# Mutating a minibinder against a bacterial HIT domain-containing protein

Let's begin with the surface our binder covers. It lies at the C-terminal end of a bacterial HIT domain-containing protein: a helix with both nonpolar and charged side chains, followed by a short tail. The 70-residue binder lays two helices against it.

The target: MFTLHSRLEQDTIPVADLGVSRLCMMNDARYPWFILIPRVGGITELYELEQEVLVQVMKESCALAEAMMQAFHGQKMNVAALGNIVPQLHIHHVVRAEGDAAWPAPVWGVGQTEPMGTAQARARIQVLLPELITRLPDLAVA

The starting binder: GDDDDEDDDDSERLREVIRELKKDRDKILELLERLEKDGGDDEEIEEEMEEAIDEMWDKIIRRVKGANDH

Every structure and every change in binding here is computed, and none is confirmed by measurement. Each design makes one mutation in the best binder so far, which we'll call the template.

## M to F at position 56

If we change M to F at position 56, the template is predicted to be by far the better binder. M56, on the binder's second helix, rests against the target's Q126 and P130. With F, the binder cannot be placed reliably. Perhaps a rigid ring fails to fit where a flexible chain does. We keep M.

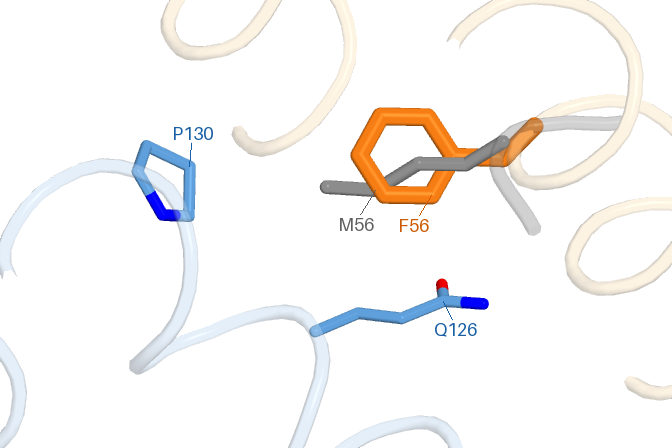
M to F at position 56 beside Q126 and P130, with the old side chain gray, the new one orange and target residues blue. In every panel, a dashed line is a polar contact in that particular model; the text counts only contacts that most of the models share.

## W to E at position 57

Here's what W to E at position 57 does: it leaves predicted affinity about the same. The second-helix W lies against the target's Q126 and V141, whereas E forms a salt bridge with its R122. The binder's M49 and I60 gain contacts, while its I53 loses a hydrogen bond to the target's Q126. The trades may cancel, and W stays.

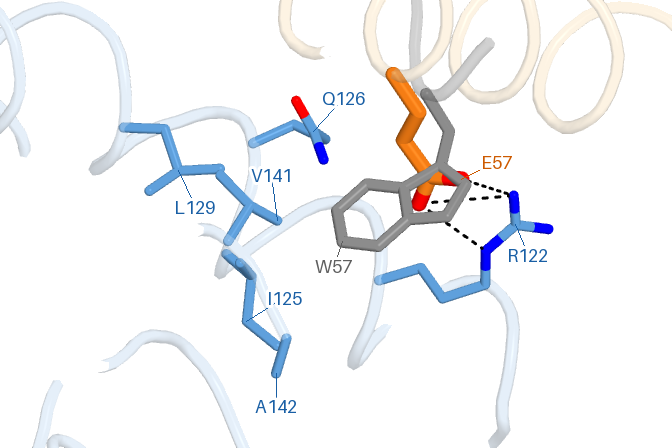
W to E at position 57, with target residues including R122, Q126 and V141.

## I to W at position 60

For I to W at position 60, the predicted effect on binding is unfavorable. This second-helix I nestles against the target's L129 and V141, and the mutant has no dependable bound structure. W is also hydrophobic, but may be too bulky here.

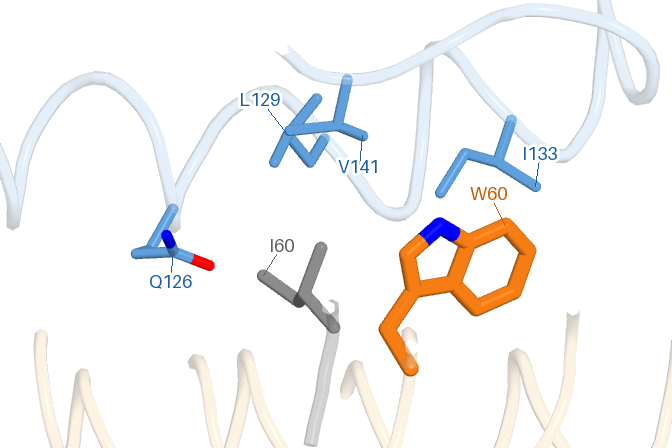
I to W at position 60, with the target's Q126, L129, I133 and V141.

## E to D at position 50

With E to D at position 50, the template probably remains the better binder in the prediction. The mutation shortens a second-helix side chain and keeps its charge. Both versions only graze the target's A119, so the contacts don't explain the result.

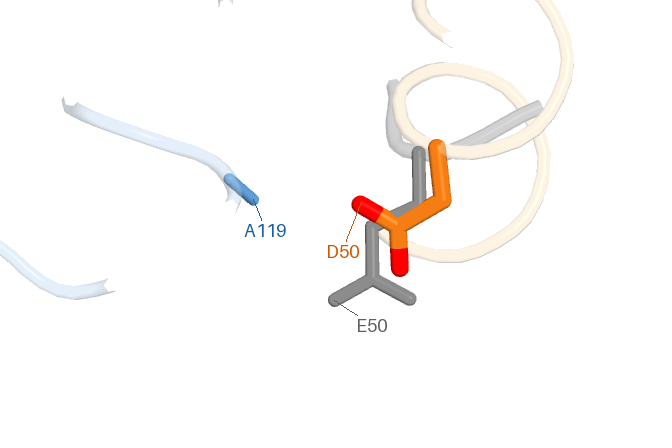
E to D at position 50, near the target's A119.

## I to F at position 18

Changing I to F at position 18 lowers predicted affinity sharply. We're now on the first helix, where I meets the target's I133 and T134. No trustworthy placement emerges with F, which suggests that being nonpolar is not enough, and shape matters too.

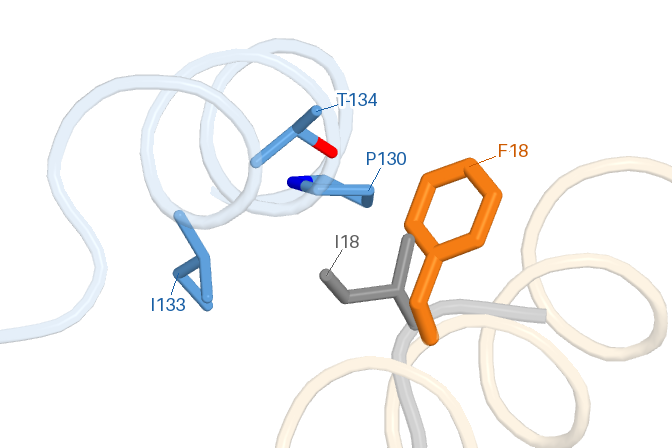
I to F at position 18, with the variant laid onto the earlier design's pose beside the target's P130, I133 and T134.

## I to N at position 18

The computed effect of I to N at position 18 is unfavorable. N is close to I in size but polar, plausibly a poor partner for the target's I133. The bound arrangement is again uncertain, so I stays.

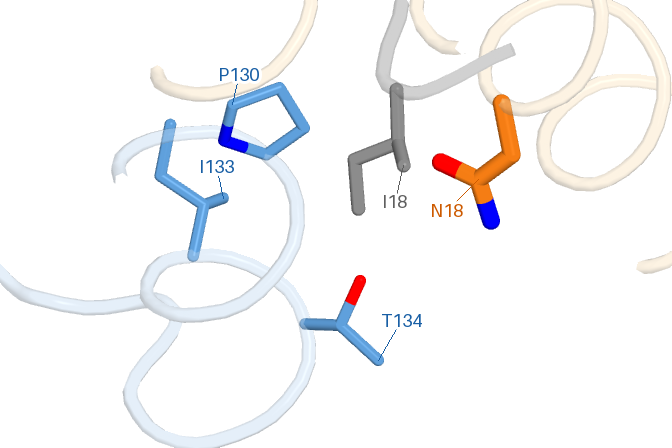
I to N at position 18, with the target's P130, I133 and T134.

## I to M at position 53

If we change I to M at position 53, the new design is predicted to outperform the template. On the second helix, I touches the target's A119, R122 and A123 and hydrogen-bonds to its Q126 through backbone. M keeps all that and also leans against Q126. Its longer, unbranched chain seems to follow the surface better. This design becomes our template.

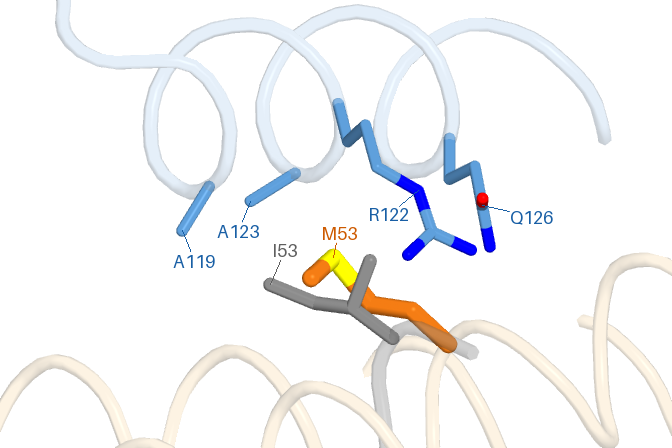
I to M at position 53, with the target's A119, R122, A123 and Q126.

## L to Y at position 14

Changing L to Y at position 14 leaves expected affinity roughly unchanged. This first-helix L touches the target's P137. Y does too, and also reaches the target's I133 and hydrogen-bonds to its backbone. The binder's I60 and R63 gain contacts while its M53 and V64 lose some, perhaps evening things out. We keep L.

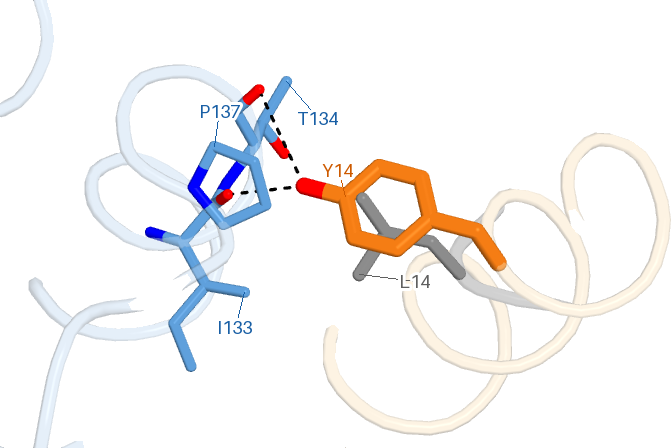
L to Y at position 14, with the target's I133, T134 and P137.

## R to I at position 25

For R to I at position 25, the predicted effect is strongly unfavorable. This first-helix R lays its stem against the target's V127 and forms a salt bridge with its E131. I keeps V127 and adds the target's P130, but cannot pair with a charge, a likely cause of the drop. The binder's I60 also leaves the target's V141.

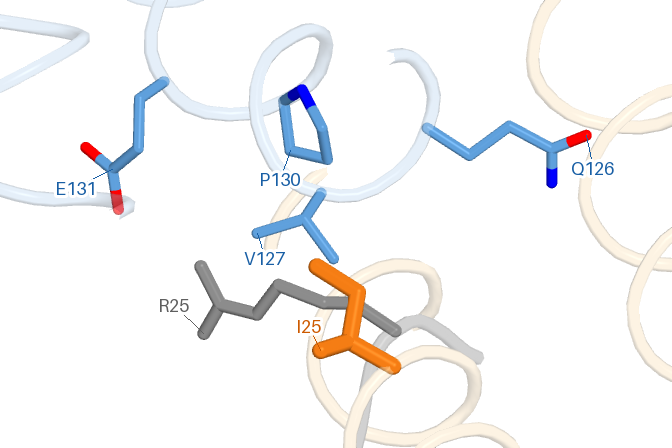
R to I at position 25, with the target's Q126, V127, P130 and E131.

## R to L at position 25

Change R to L at position 25, and the template is expected to bind far better. L still touches the target's V127, but the salt bridge is gone. The binder's I18 gains the target's P130, and its I28 loses the target's A123. Again, nonpolar contact seems unable to replace the charge pair.

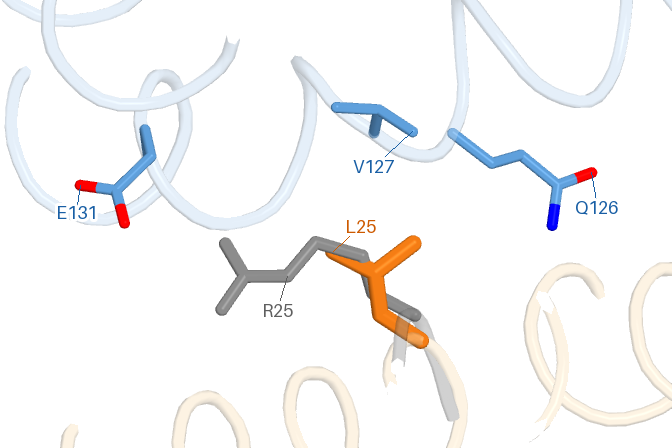
R to L at position 25, with the target's Q126, V127 and E131.

## I to W at position 28

Here's what I to W at position 28 does: it greatly lowers computed affinity. The first-helix I sits against the target's small A123, and with W the complex cannot be modelled with confidence. The surfaces may come too close here to admit a double ring.

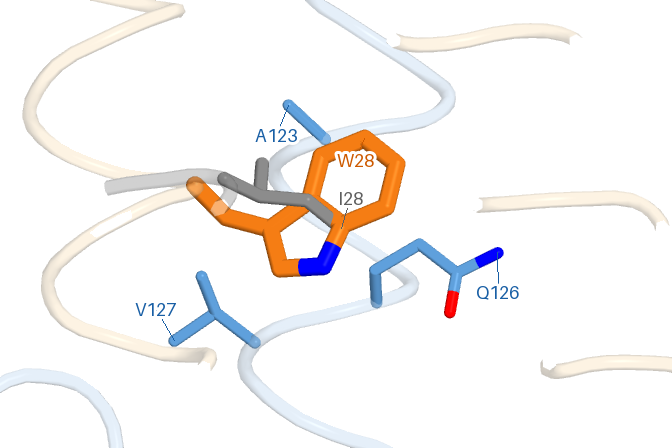
I to W at position 28, with the target's A123, Q126 and V127.

## I to S at position 18

The predicted effect of I to S at position 18 is very unfavorable. S hydrogen-bonds to the target's T134 but gives up the packing against I133 and T134. The binder's L32 and E36 reach the target's Q120, while its I60 loses the target's V141. Taken with F and N, this suggests the position needs a medium-sized nonpolar side chain.

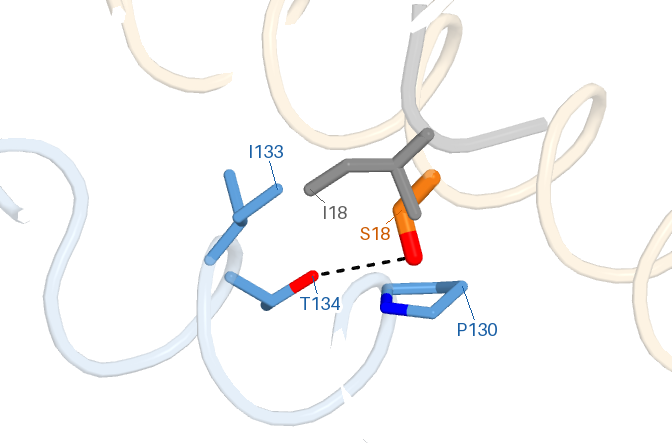
I to S at position 18, with the target's P130, I133 and T134.

## I to F at position 28

If we change I to F at position 28, the template keeps a wide lead in predicted binding. As with W, no reliable complex emerges. Even a single ring appears too much opposite the target's A123, so we keep I.

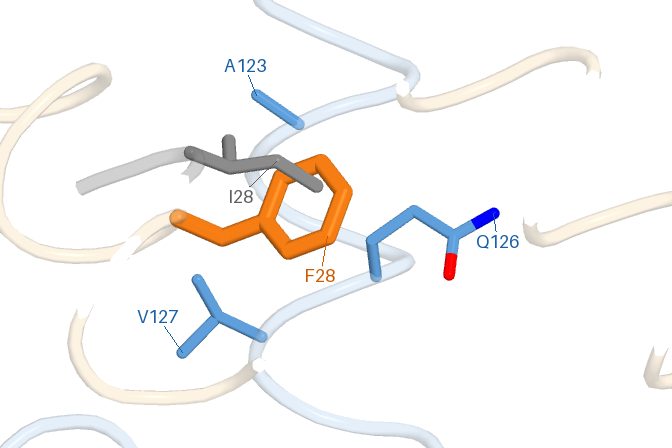
I to F at position 28, with the target's A123, Q126 and V127.

## R to H at position 25

Changing R to H at position 25 cuts modelled affinity steeply. The binder's placement becomes uncertain. H is shorter than R and mostly neutral, so like I and L it is presumably a poor partner for the target's E131. R stays.

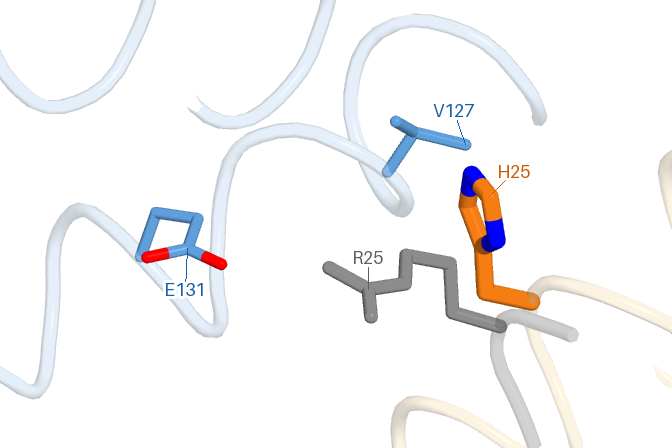
R to H at position 25, with the target's V127 and E131.

## A to R at position 67

For A to R at position 67, the predicted effect is about nil. In the binder's terminal loop, A makes a backbone-to-backbone hydrogen bond with the target's V141. R makes no lasting contact, so that bond looks dispensable. The template is unchanged.

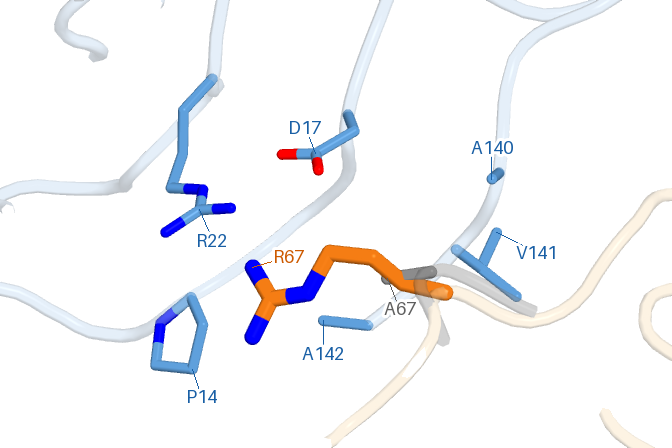
A to R at position 67, with target residues including A140, V141 and A142.

## I to M at position 61

With I to M at position 61, the new design is predicted roughly to match the template. Either second-helix side chain only brushes the target's V141. The binder's I60 and R63 take over from its V64 against the target's I133, and R63 hydrogen-bonds to the target's P137 backbone. The position seems peripheral, and we keep I.

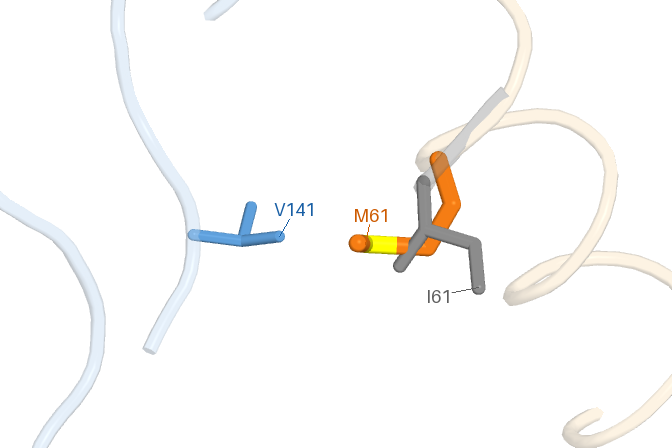
I to M at position 61, near the target's V141.

## M to N at position 56

Changing M to N at position 56 lowers expected affinity a great deal. N still touches the target's Q126 and adds a hydrogen bond to it, but no longer reaches the target's P130. The binder's R25 and I28 pick up P130 and Q126 respectively, evidently without compensating. With F in mind too, this spot seems to need a long, flexible, nonpolar chain.

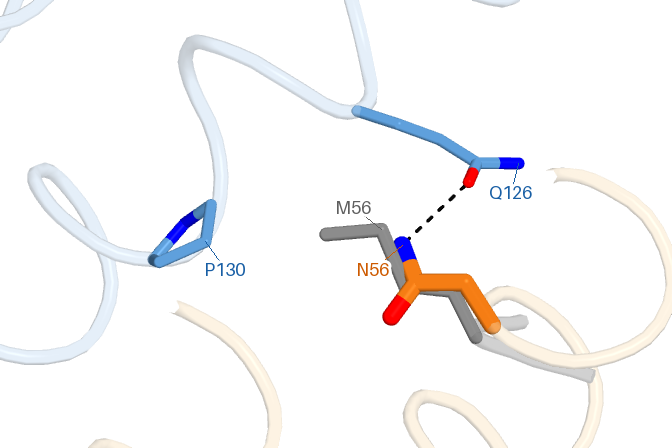
M to N at position 56, with the target's Q126 and P130.

## L to Y at position 29

The predicted effect of L to Y at position 29 is favorable. This first-helix L touches the target's V127. Y keeps that contact and extends to H73 in a target loop, so a ring apparently finds room and extra surface here. The binder's R25 gains the target's P130, and its L32 gains the target's Q120 and A123. Meanwhile, the binder's K22 loses its salt bridge to the target's E131, and its V64 leaves the target's I133. We carry Y forward.

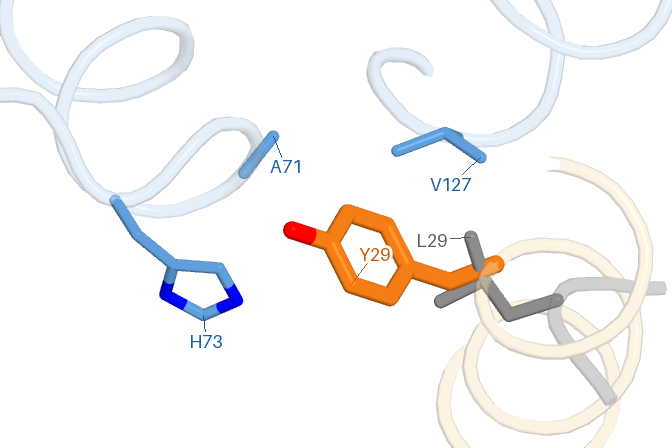
L to Y at position 29, with the target's A71, H73 and V127.

## The final design

Our best design combines I to M at position 53 with L to Y at position 29. Its interface is modelled with confidence, and it is predicted to bind far better than the starting binder.

Its sequence: GDDDDEDDDDSERLREVIRELKKDRDKIYELLERLEKDGGDDEEIEEEMEEAMDEMWDKIIRRVKGANDH

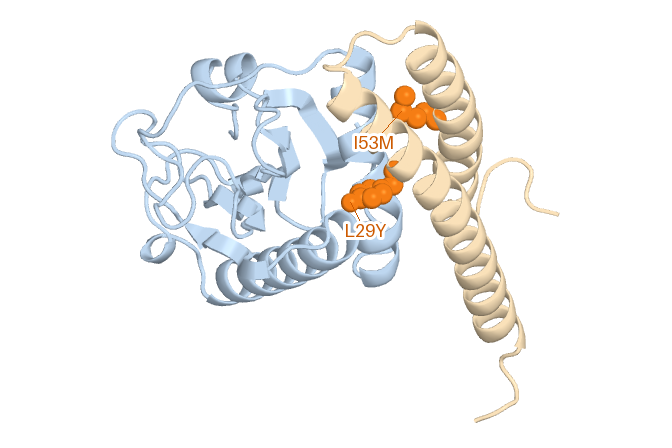
The whole final complex, with the target pale blue, the binder pale orange and the side chains that differ from the start as orange spheres.

## What this target wants

The predictions favor a well-fitted nonpolar core on the binder: I18 against the target's I133, I28 against its A123, M56 across its Q126 and P130, and I60 against its L129, I133 and V141. At binder position 25 they favor R, which can both cover the target's V127 and pair with its E131.

They also favor extra reach that preserves a side chain's existing contacts: a flexible M at binder position 53, along the target's R122, A123 and Q126, and an aromatic Y at position 29, spanning the target's V127 and H73. Binder positions 14, 57, 61 and 67 tolerate the substitutions tried, with no clear gain.

Finally, the predictions argue against aromatic rings at binder positions 18, 28, 56 and 60, against small polar side chains at 18 and 56, even when they add a hydrogen bond, and against giving up the long, positively charged side chain at 25.